Biochemist: Which surface does this 78-residue minibinder cover on its target, a single-stranded DNA-binding protein from an unclassified Streptomyces?

The target is: MNDTQVTLVGFVATRIDFRETPSGPSARFRFAVTPRYLDRRTDTWTNGATSFYTVWARRSLAVNLAGSVSVGEPLVVHGRLRVRDDPADGERDRWFSADIEATAIGHDLNLGTAAFRRVVKTETPLMPNQKAAVV

The starting binder is: HLDLSSLSRREVRRLYADVIAAGFRSPDSRLTAEQMEALLAIFDYFRERGDEEMLEEIRDVAEFFLSRPGERYRRRFQ

Predicted starting complex, target first:
Amino acid sequence: MNDTQVTLVGFVATRIDFRETPSGPSARFRFAVTPRYLDRRTDTWTNGATSFYTVWARRSLAVNLAGSVSVGEPLVVHGRLRVRDDPADGERDRWFSADIEATAIGHDLNLGTAAFRRVVKTETPLMPNQKAAVV
Amino acid sequence: HLDLSSLSRREVRRLYADVIAAGFRSPDSRLTAEQMEALLAIFDYFRERGDEEMLEEIRDVAEFFLSRPGERYRRRFQ
Repeated sequence: MNDTQVTLVGFVATRIDFRETPSGPSARFRFAVTPRYLDRRTDTWTNGATSFYTVWARRSLAVNLAGSVSVGEPLVVHGRLRVRDDPADGERDRWFSADIEATAIGHDLNLGTAAFRRVVKTETPLMPNQKAAVV
Repeated sequence: HLDLSSLSRREVRRLYADVIAAGFRSPDSRLTAEQMEALLAIFDYFRERGDEEMLEEIRDVAEFFLSRPGERYRRRFQ
């Protein structure tokens, strides 16, 4: 298998779209990534162009994500990159869709703090989206 | 105020990405008044063109920036 694995650092740009599907829990969100470059002449950091990715999570990661993350939060996302050319859907903005099948997601602690809570697995599924009930 | 009518969808999407990234990276995760005006102009651009996917996406991020706490900031957005 020729999977392209990537690690991206960015911000949550949409709400977490959580769904129960026949293959289990699924979650999706848009992720904004701004590359940063060190300008060696001035020893200063500059921003490159911001790109959007669609991040997908499945099963327990989807449930934990939906309960943990909201718009504007800084994340590190690790997963498999999939690039799609969808000309039927993309005639007006038809280039490439960049999707990440996430295998690990965490908060970027350069920009804030996070409270970790260990999930205790049970026979009864946990309620998704418990964090959204607070906001 | 801001006239985007001559820009392509790709150019306006790039402006959108830069505006929201600047907001997310700011110390209080806030848009300036100019940036908020830009976001509104971007929203109107896609509304006029019937791009429902972009409108839904922009609404999510707009709700975040407009809901930033602080009594003085709230009054300025009301």

Structural biologist: It covers a patch of strands and loops. Binder helix 1 lies against the target's F11, T50, F52 and W95, while helix 3 meets T14, R15, R30, V71 and G72. All structures and effects on binding here are computed, so they are plausible estimates rather than measurements.

Biochemist: Each mutant builds on the best design so far. Assume Y to V at position 16 is introduced. Is binding predicted to drop?

Structural biologist: Yes, it's predicted to drop sharply. Binder Y16, in helix 1, rests against target F52. With valine, the binder cannot be placed reliably, so I can only infer that the short side chain fails to replace the ring. We keep the starting design.

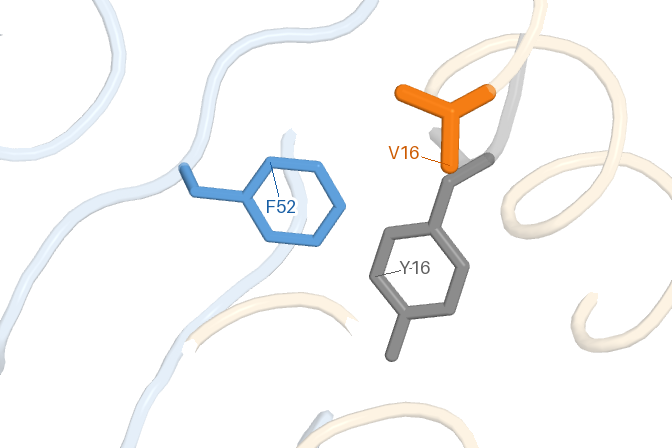
Y to V at position 16 is shown beside target F52, with the old side chain gray, the new one orange and the target blue. Dashes in these pictures mark polar contacts in a single prediction; some don't hold up in repeat predictions, and the text doesn't count them.

Biochemist: Would you label E to D at position 56 with D to S at position 60 a gain, a loss or neutral?

Structural biologist: A predicted loss. Neither residue at 56 holds a steady contact. In helix 3, serine 60 keeps the hydrogen bond to the backbone of target R15, but gives up the salt bridge to it and the packing on T14. That may be the cost, though the mutations aren't separated.

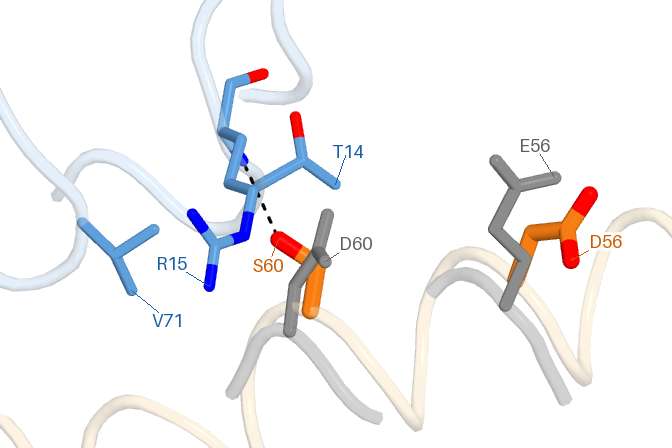
D to S at position 60 and E to D at position 56 appear with target T14, R15 and V71.

Biochemist: Suppose V to L at position 61 is introduced. What happens to binding?

Structural biologist: It's expected to weaken. The helix 3 valine only grazes target A13 and V71. Leucine settles against A13, but binder F24 loses target V71, so the extra bulk may disturb neighbouring packing.

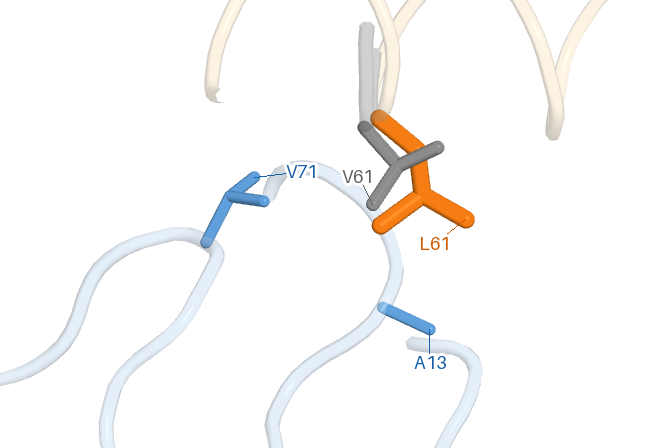
V to L at position 61 is shown with target A13 and V71.

Biochemist: Does R to Q at position 14 with A to G at position 21 raise, lower or preserve binding?

Structural biologist: It raises predicted binding, and both helix 1 mutations carry forward. Arginine 14 hardly reaches target A49, whereas glutamine hydrogen-bonds to the backbone of T50. Glycine 21 gives up alanine's packing on T50, only brushing it and T34. Binder R25 and E57 gain packing on target T34 and R30, respectively. Perhaps the helix seats better, but neither mutation can take sole credit.

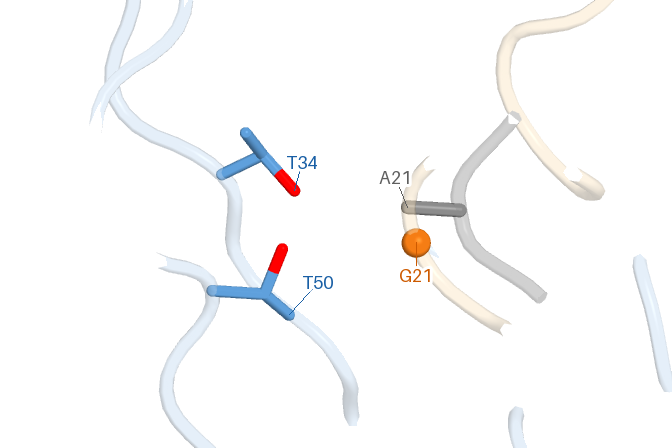
A to G at position 21 is shown with target T34 and T50.

Biochemist: Assume G to Y at position 21 and R to V at position 25. Is binding predicted to drop?

Structural biologist: Yes, it's predicted to drop. Tyrosine lies against target F11 and T34, while valine keeps arginine's contact with F11 but loses T34 and N47. Removing a positive charge near target R36 might help, but the bulk at 21 or the shorter reach at 25 may outweigh that.

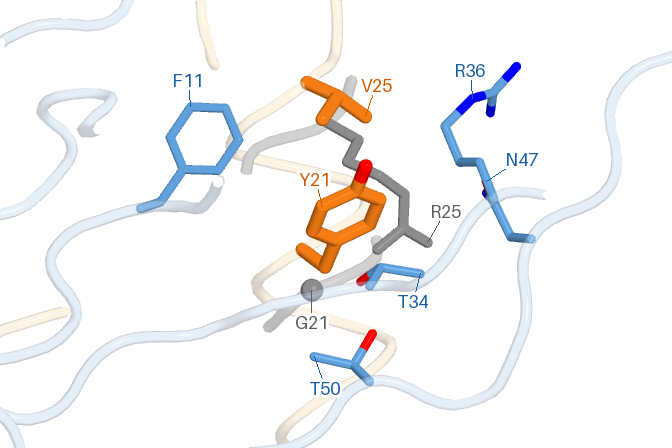
G to Y at position 21 and R to V at position 25 appear with target F11, T34, R36, N47 and T50.

Biochemist: Is I to V at position 20 a gain, a loss or neutral?

Structural biologist: A predicted gain, making this the best design so far. Both side chains contact target F52 from helix 1, but with valine, binder E57 also reaches F52 and binder V61 meets target A13. Trimming a carbon plausibly lets helix 3 settle closer.

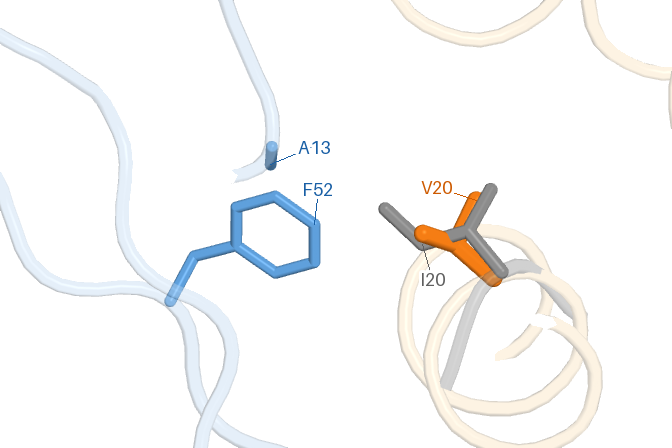
I to V at position 20 is shown with target A13 and F52.

Biochemist: Suppose we combine F to M at position 24, S to Q at position 29 and D to S at position 60. What happens?

Structural biologist: Binding is expected to improve, and all three carry forward. Flexible methionine keeps target F11, A13 and G72 while releasing V71. In a binder loop, glutamine 29 touches target G72 and hydrogen-bonds to its backbone, where serine has no stable contact. Serine 60 again forfeits the salt bridge to target R15, and binder E57 leaves target F52. The new loop contact may compensate, but no mutation is isolated.

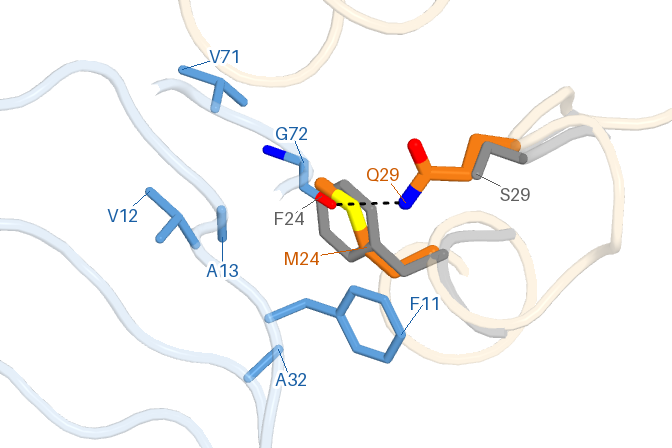
F to M at position 24 and S to Q at position 29 appear with target F11, A13, V71 and G72.

Biochemist: Does Y to E at position 16 raise, lower or preserve binding?

Structural biologist: It lowers predicted binding. Glutamate still touches target F52, but a carboxylate is probably a poorer partner for that nonpolar ring. Binder S60 gains packing on target R15, while binder M24 and Q29 lose theirs on target A13 and G72.

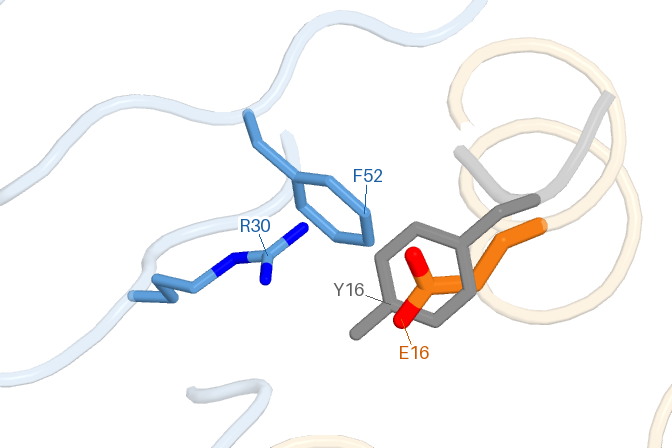
Y to E at position 16 is shown with target R30 and F52.

Biochemist: Assume Y to W at position 16 instead. Is binding predicted to drop?

Structural biologist: Yes, it's predicted to fall. Tryptophan only skims target F52, and binder M24, E57 and S60 lose packing on target A13, R30 and T14, respectively. Being aromatic seems insufficient, as the ring apparently needs a suitable size and shape too.

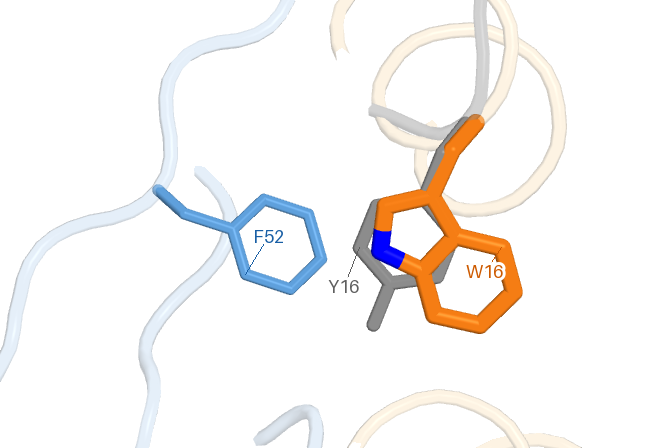
Y to W at position 16 is shown with target F52.

Biochemist: How would you label the mutant with R to N at position 9 and R to L at position 25?

Structural biologist: Neutral in the prediction, so neither is kept. Arginine 9 grazes target D89 and D93, while asparagine makes a backbone hydrogen bond with D93. Leucine 25 retains packing on target F11 and T34 and adds R36, but loses N47 and the hydrogen bond to T34. These exchanges may cancel.

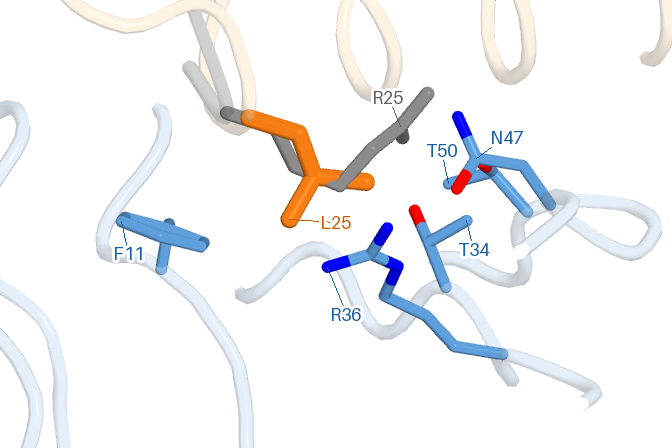
R to L at position 25 is shown with target F11, T34, R36 and N47.

Biochemist: Suppose E to Q at position 57 comes with S to N at position 60. What happens?

Structural biologist: Binding is expected to weaken. Glutamine replaces the salt bridge to target R30 with a hydrogen bond and adds contact with T14. Asparagine keeps serine's contacts and adds packing on target R15. Binder M24 and Q29, however, lose packing on target A13 and G72. The missing charge opposite R30 is one plausible cause.

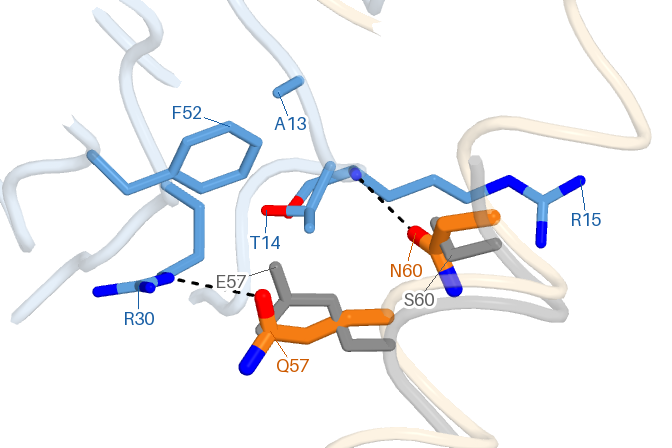
E to Q at position 57 and S to N at position 60 appear with target T14, R15 and R30.

Biochemist: Does M to Y at position 24 with Q to N at position 29 raise, lower or preserve binding?

Structural biologist: It lowers predicted binding greatly. Tyrosine keeps methionine's partners and even hydrogen-bonds to the backbone of target A13, but asparagine loses hold of target G72. The shorter amide probably cannot reach, although the tyrosine may carry its own cost.

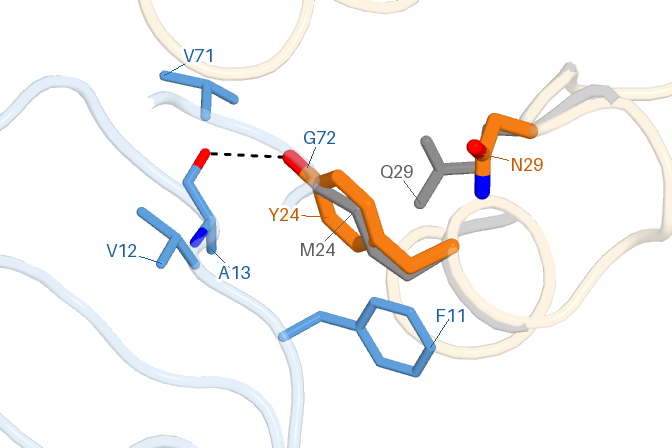
M to Y at position 24 and Q to N at position 29 appear with target F11, A13 and G72.

Biochemist: Assume Y to I at position 16. Is binding predicted to drop?

Structural biologist: Yes, it's predicted to drop steeply. Isoleucine loses target F52 and the binder shifts. Its E57 packs against target W95 in place of R30, and its V61 meets F52. Binder R10 loses its hydrogen bond to the backbone of target R94, and binder Q29 its packing on target G72. Tyrosine seems to help set the whole binder's position.

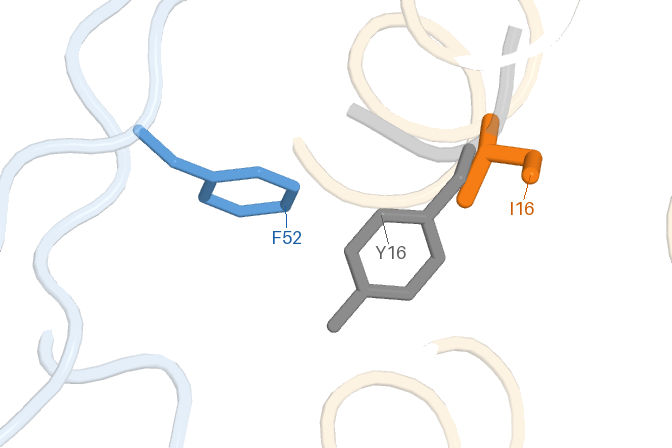
Y to I at position 16 is shown with target F52.

Biochemist: Take R to A at position 9, E to D at position 57 and V to S at position 61. Gain, loss or neutral?

Structural biologist: Predicted neutral, so none carries forward. Alanine 9 gives up only marginal contacts, aspartate preserves the salt bridge to target R30, and serine turns a glancing contact with target A13 into a hydrogen bond to its backbone. Binder E53 and E56 gain salt bridges to target R30 and R15. That may offset binder R10's lost hydrogen bond and the reduced packing of M24 and Q29.

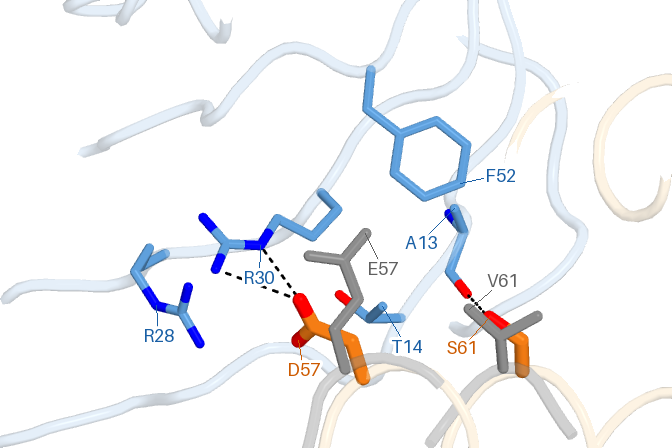
E to D at position 57 and V to S at position 61 appear with target A13, T14 and R30.

Biochemist: Suppose A to S at position 17 and F to I at position 64 go in. What happens?

Structural biologist: Binding is expected to weaken greatly. Serine still contacts target T50 and F52, but brings a hydroxyl beside a nonpolar ring. Isoleucine, in helix 3, keeps target V71 and trades G72 for A13, and binder M24 loses G72 too. Either the added polarity or the reduced cover over G72 could be responsible.

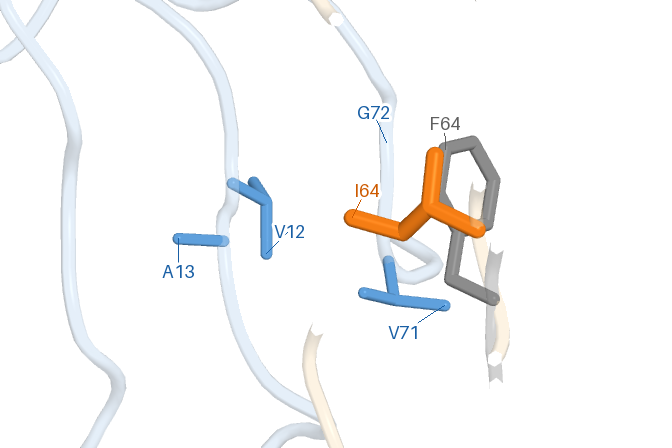
F to I at position 64 is shown with target A13, V71 and G72.

Biochemist: Does G to T at position 21 raise, lower or preserve binding?

Structural biologist: It lowers predicted binding by a large margin. Threonine hydrogen-bonds to target T50, which glycine only brushes. Yet binder D18 and R10 lose their hydrogen bonds to the backbones of target T50 and R94, and binder R25 loses packing on target T34. A branched side chain here probably props helix 1 away.

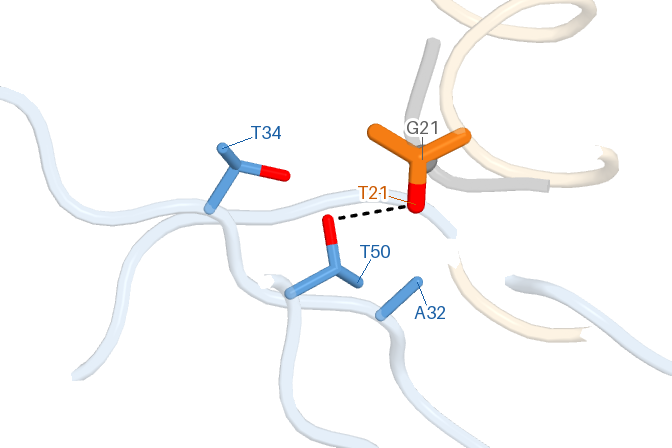
G to T at position 21 is shown with target A32, T34 and T50.

Biochemist: Assume E to A at position 57 with S to K at position 60. Is binding predicted to drop?

Structural biologist: Yes, a large drop is predicted. Alanine abandons the salt bridge to target R30. Lysine loses the hydrogen bond to the backbone of target R15 and scarcely meets T14. Removing an acid and adding a base likely suits this arginine-bearing patch poorly.

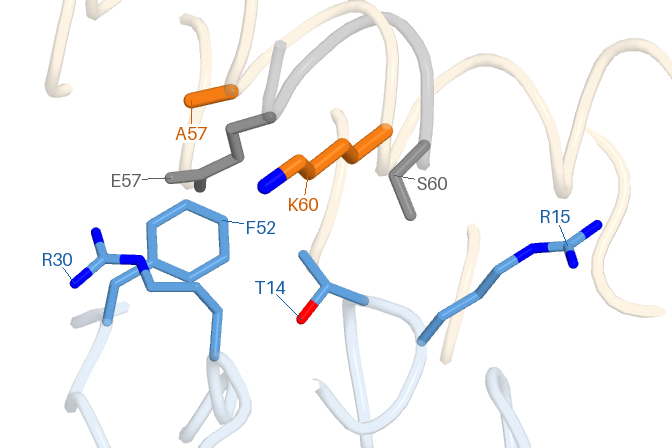
E to A at position 57 and S to K at position 60 appear with target T14, R15 and R30.

Biochemist: What label fits V to L at position 61 with F to V at position 64?

Structural biologist: A large predicted loss. Leucine again presses on target A13, and valine still touches V71 and G72, but binder R10 loses its hydrogen bond and M24 and Q29 lose some packing. Leucine alone is unfavorable in the starting design, and a smaller side chain at 64 may add to the damage.

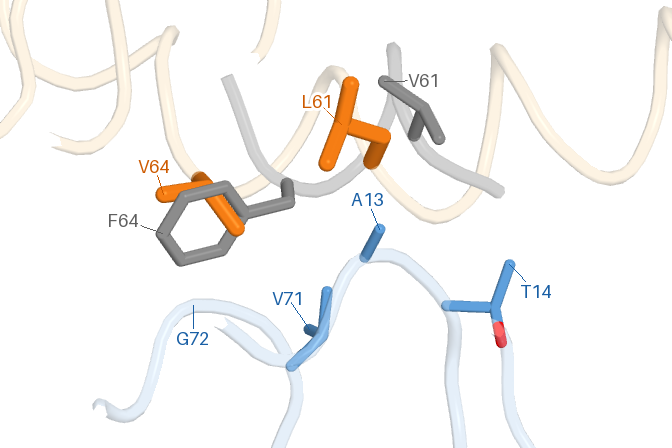
V to L at position 61 and F to V at position 64 appear with target A13, V71 and G72.

Biochemist: Suppose E to R at position 63 is introduced. What happens to binding?

Structural biologist: Little change is predicted, so glutamate stays. Its salt bridge from helix 3 to target R15 disappears, and arginine finds no lasting partner. The contacts don't explain this tolerance, although salt bridges exposed to water often contribute little.

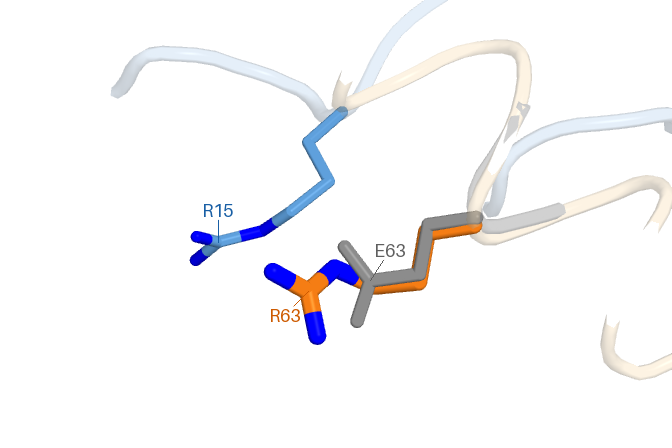
E to R at position 63 is shown with target R15.

Biochemist: Which design is best overall?

Structural biologist: The one carrying R to Q at position 14, I to V at position 20, A to G at position 21, F to M at position 24, S to Q at position 29 and D to S at position 60. It is predicted to bind far better than the start, with a confidently modelled interface.

Its sequence is: HLDLSSLSRREVRQLYADVVGAGMRSPDQRLTAEQMEALLAIFDYFRERGDEEMLEEIRSVAEFFLSRPGERYRRRFQ

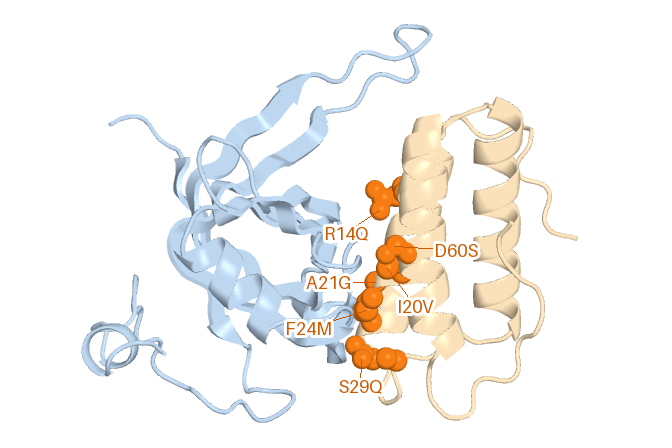
The whole final complex shows the target in pale blue and the binder in pale orange, with side chains that differ from the start as orange spheres.

Biochemist: So what does this target want from a binder?

Structural biologist: The predictions favor a snug fit around target F52, made by binder Y16, A17 and V20, and disfavor valine, isoleucine, glutamate or tryptophan at 16. They favor glycine at 21, apparently to let helix 1 lie close. Over target F11, A13, V71 and G72, the preferred combination has nonpolar M24 and F64.

Around that core, they favor polar side chains that reach the target's backbone: binder Q14 and D18 to T50, Q29 to G72, and S60 to R15. An acid at binder position 57, facing target R30, appears to matter more than one at 63, and binder positions 9 and 25 tolerate some change. The predictions argue against threonine at 21 and leucine at 61. Less certainly, because these mutations come in pairs, they also argue against shortening the side chains at 29 or 64, or putting a positive charge at 60.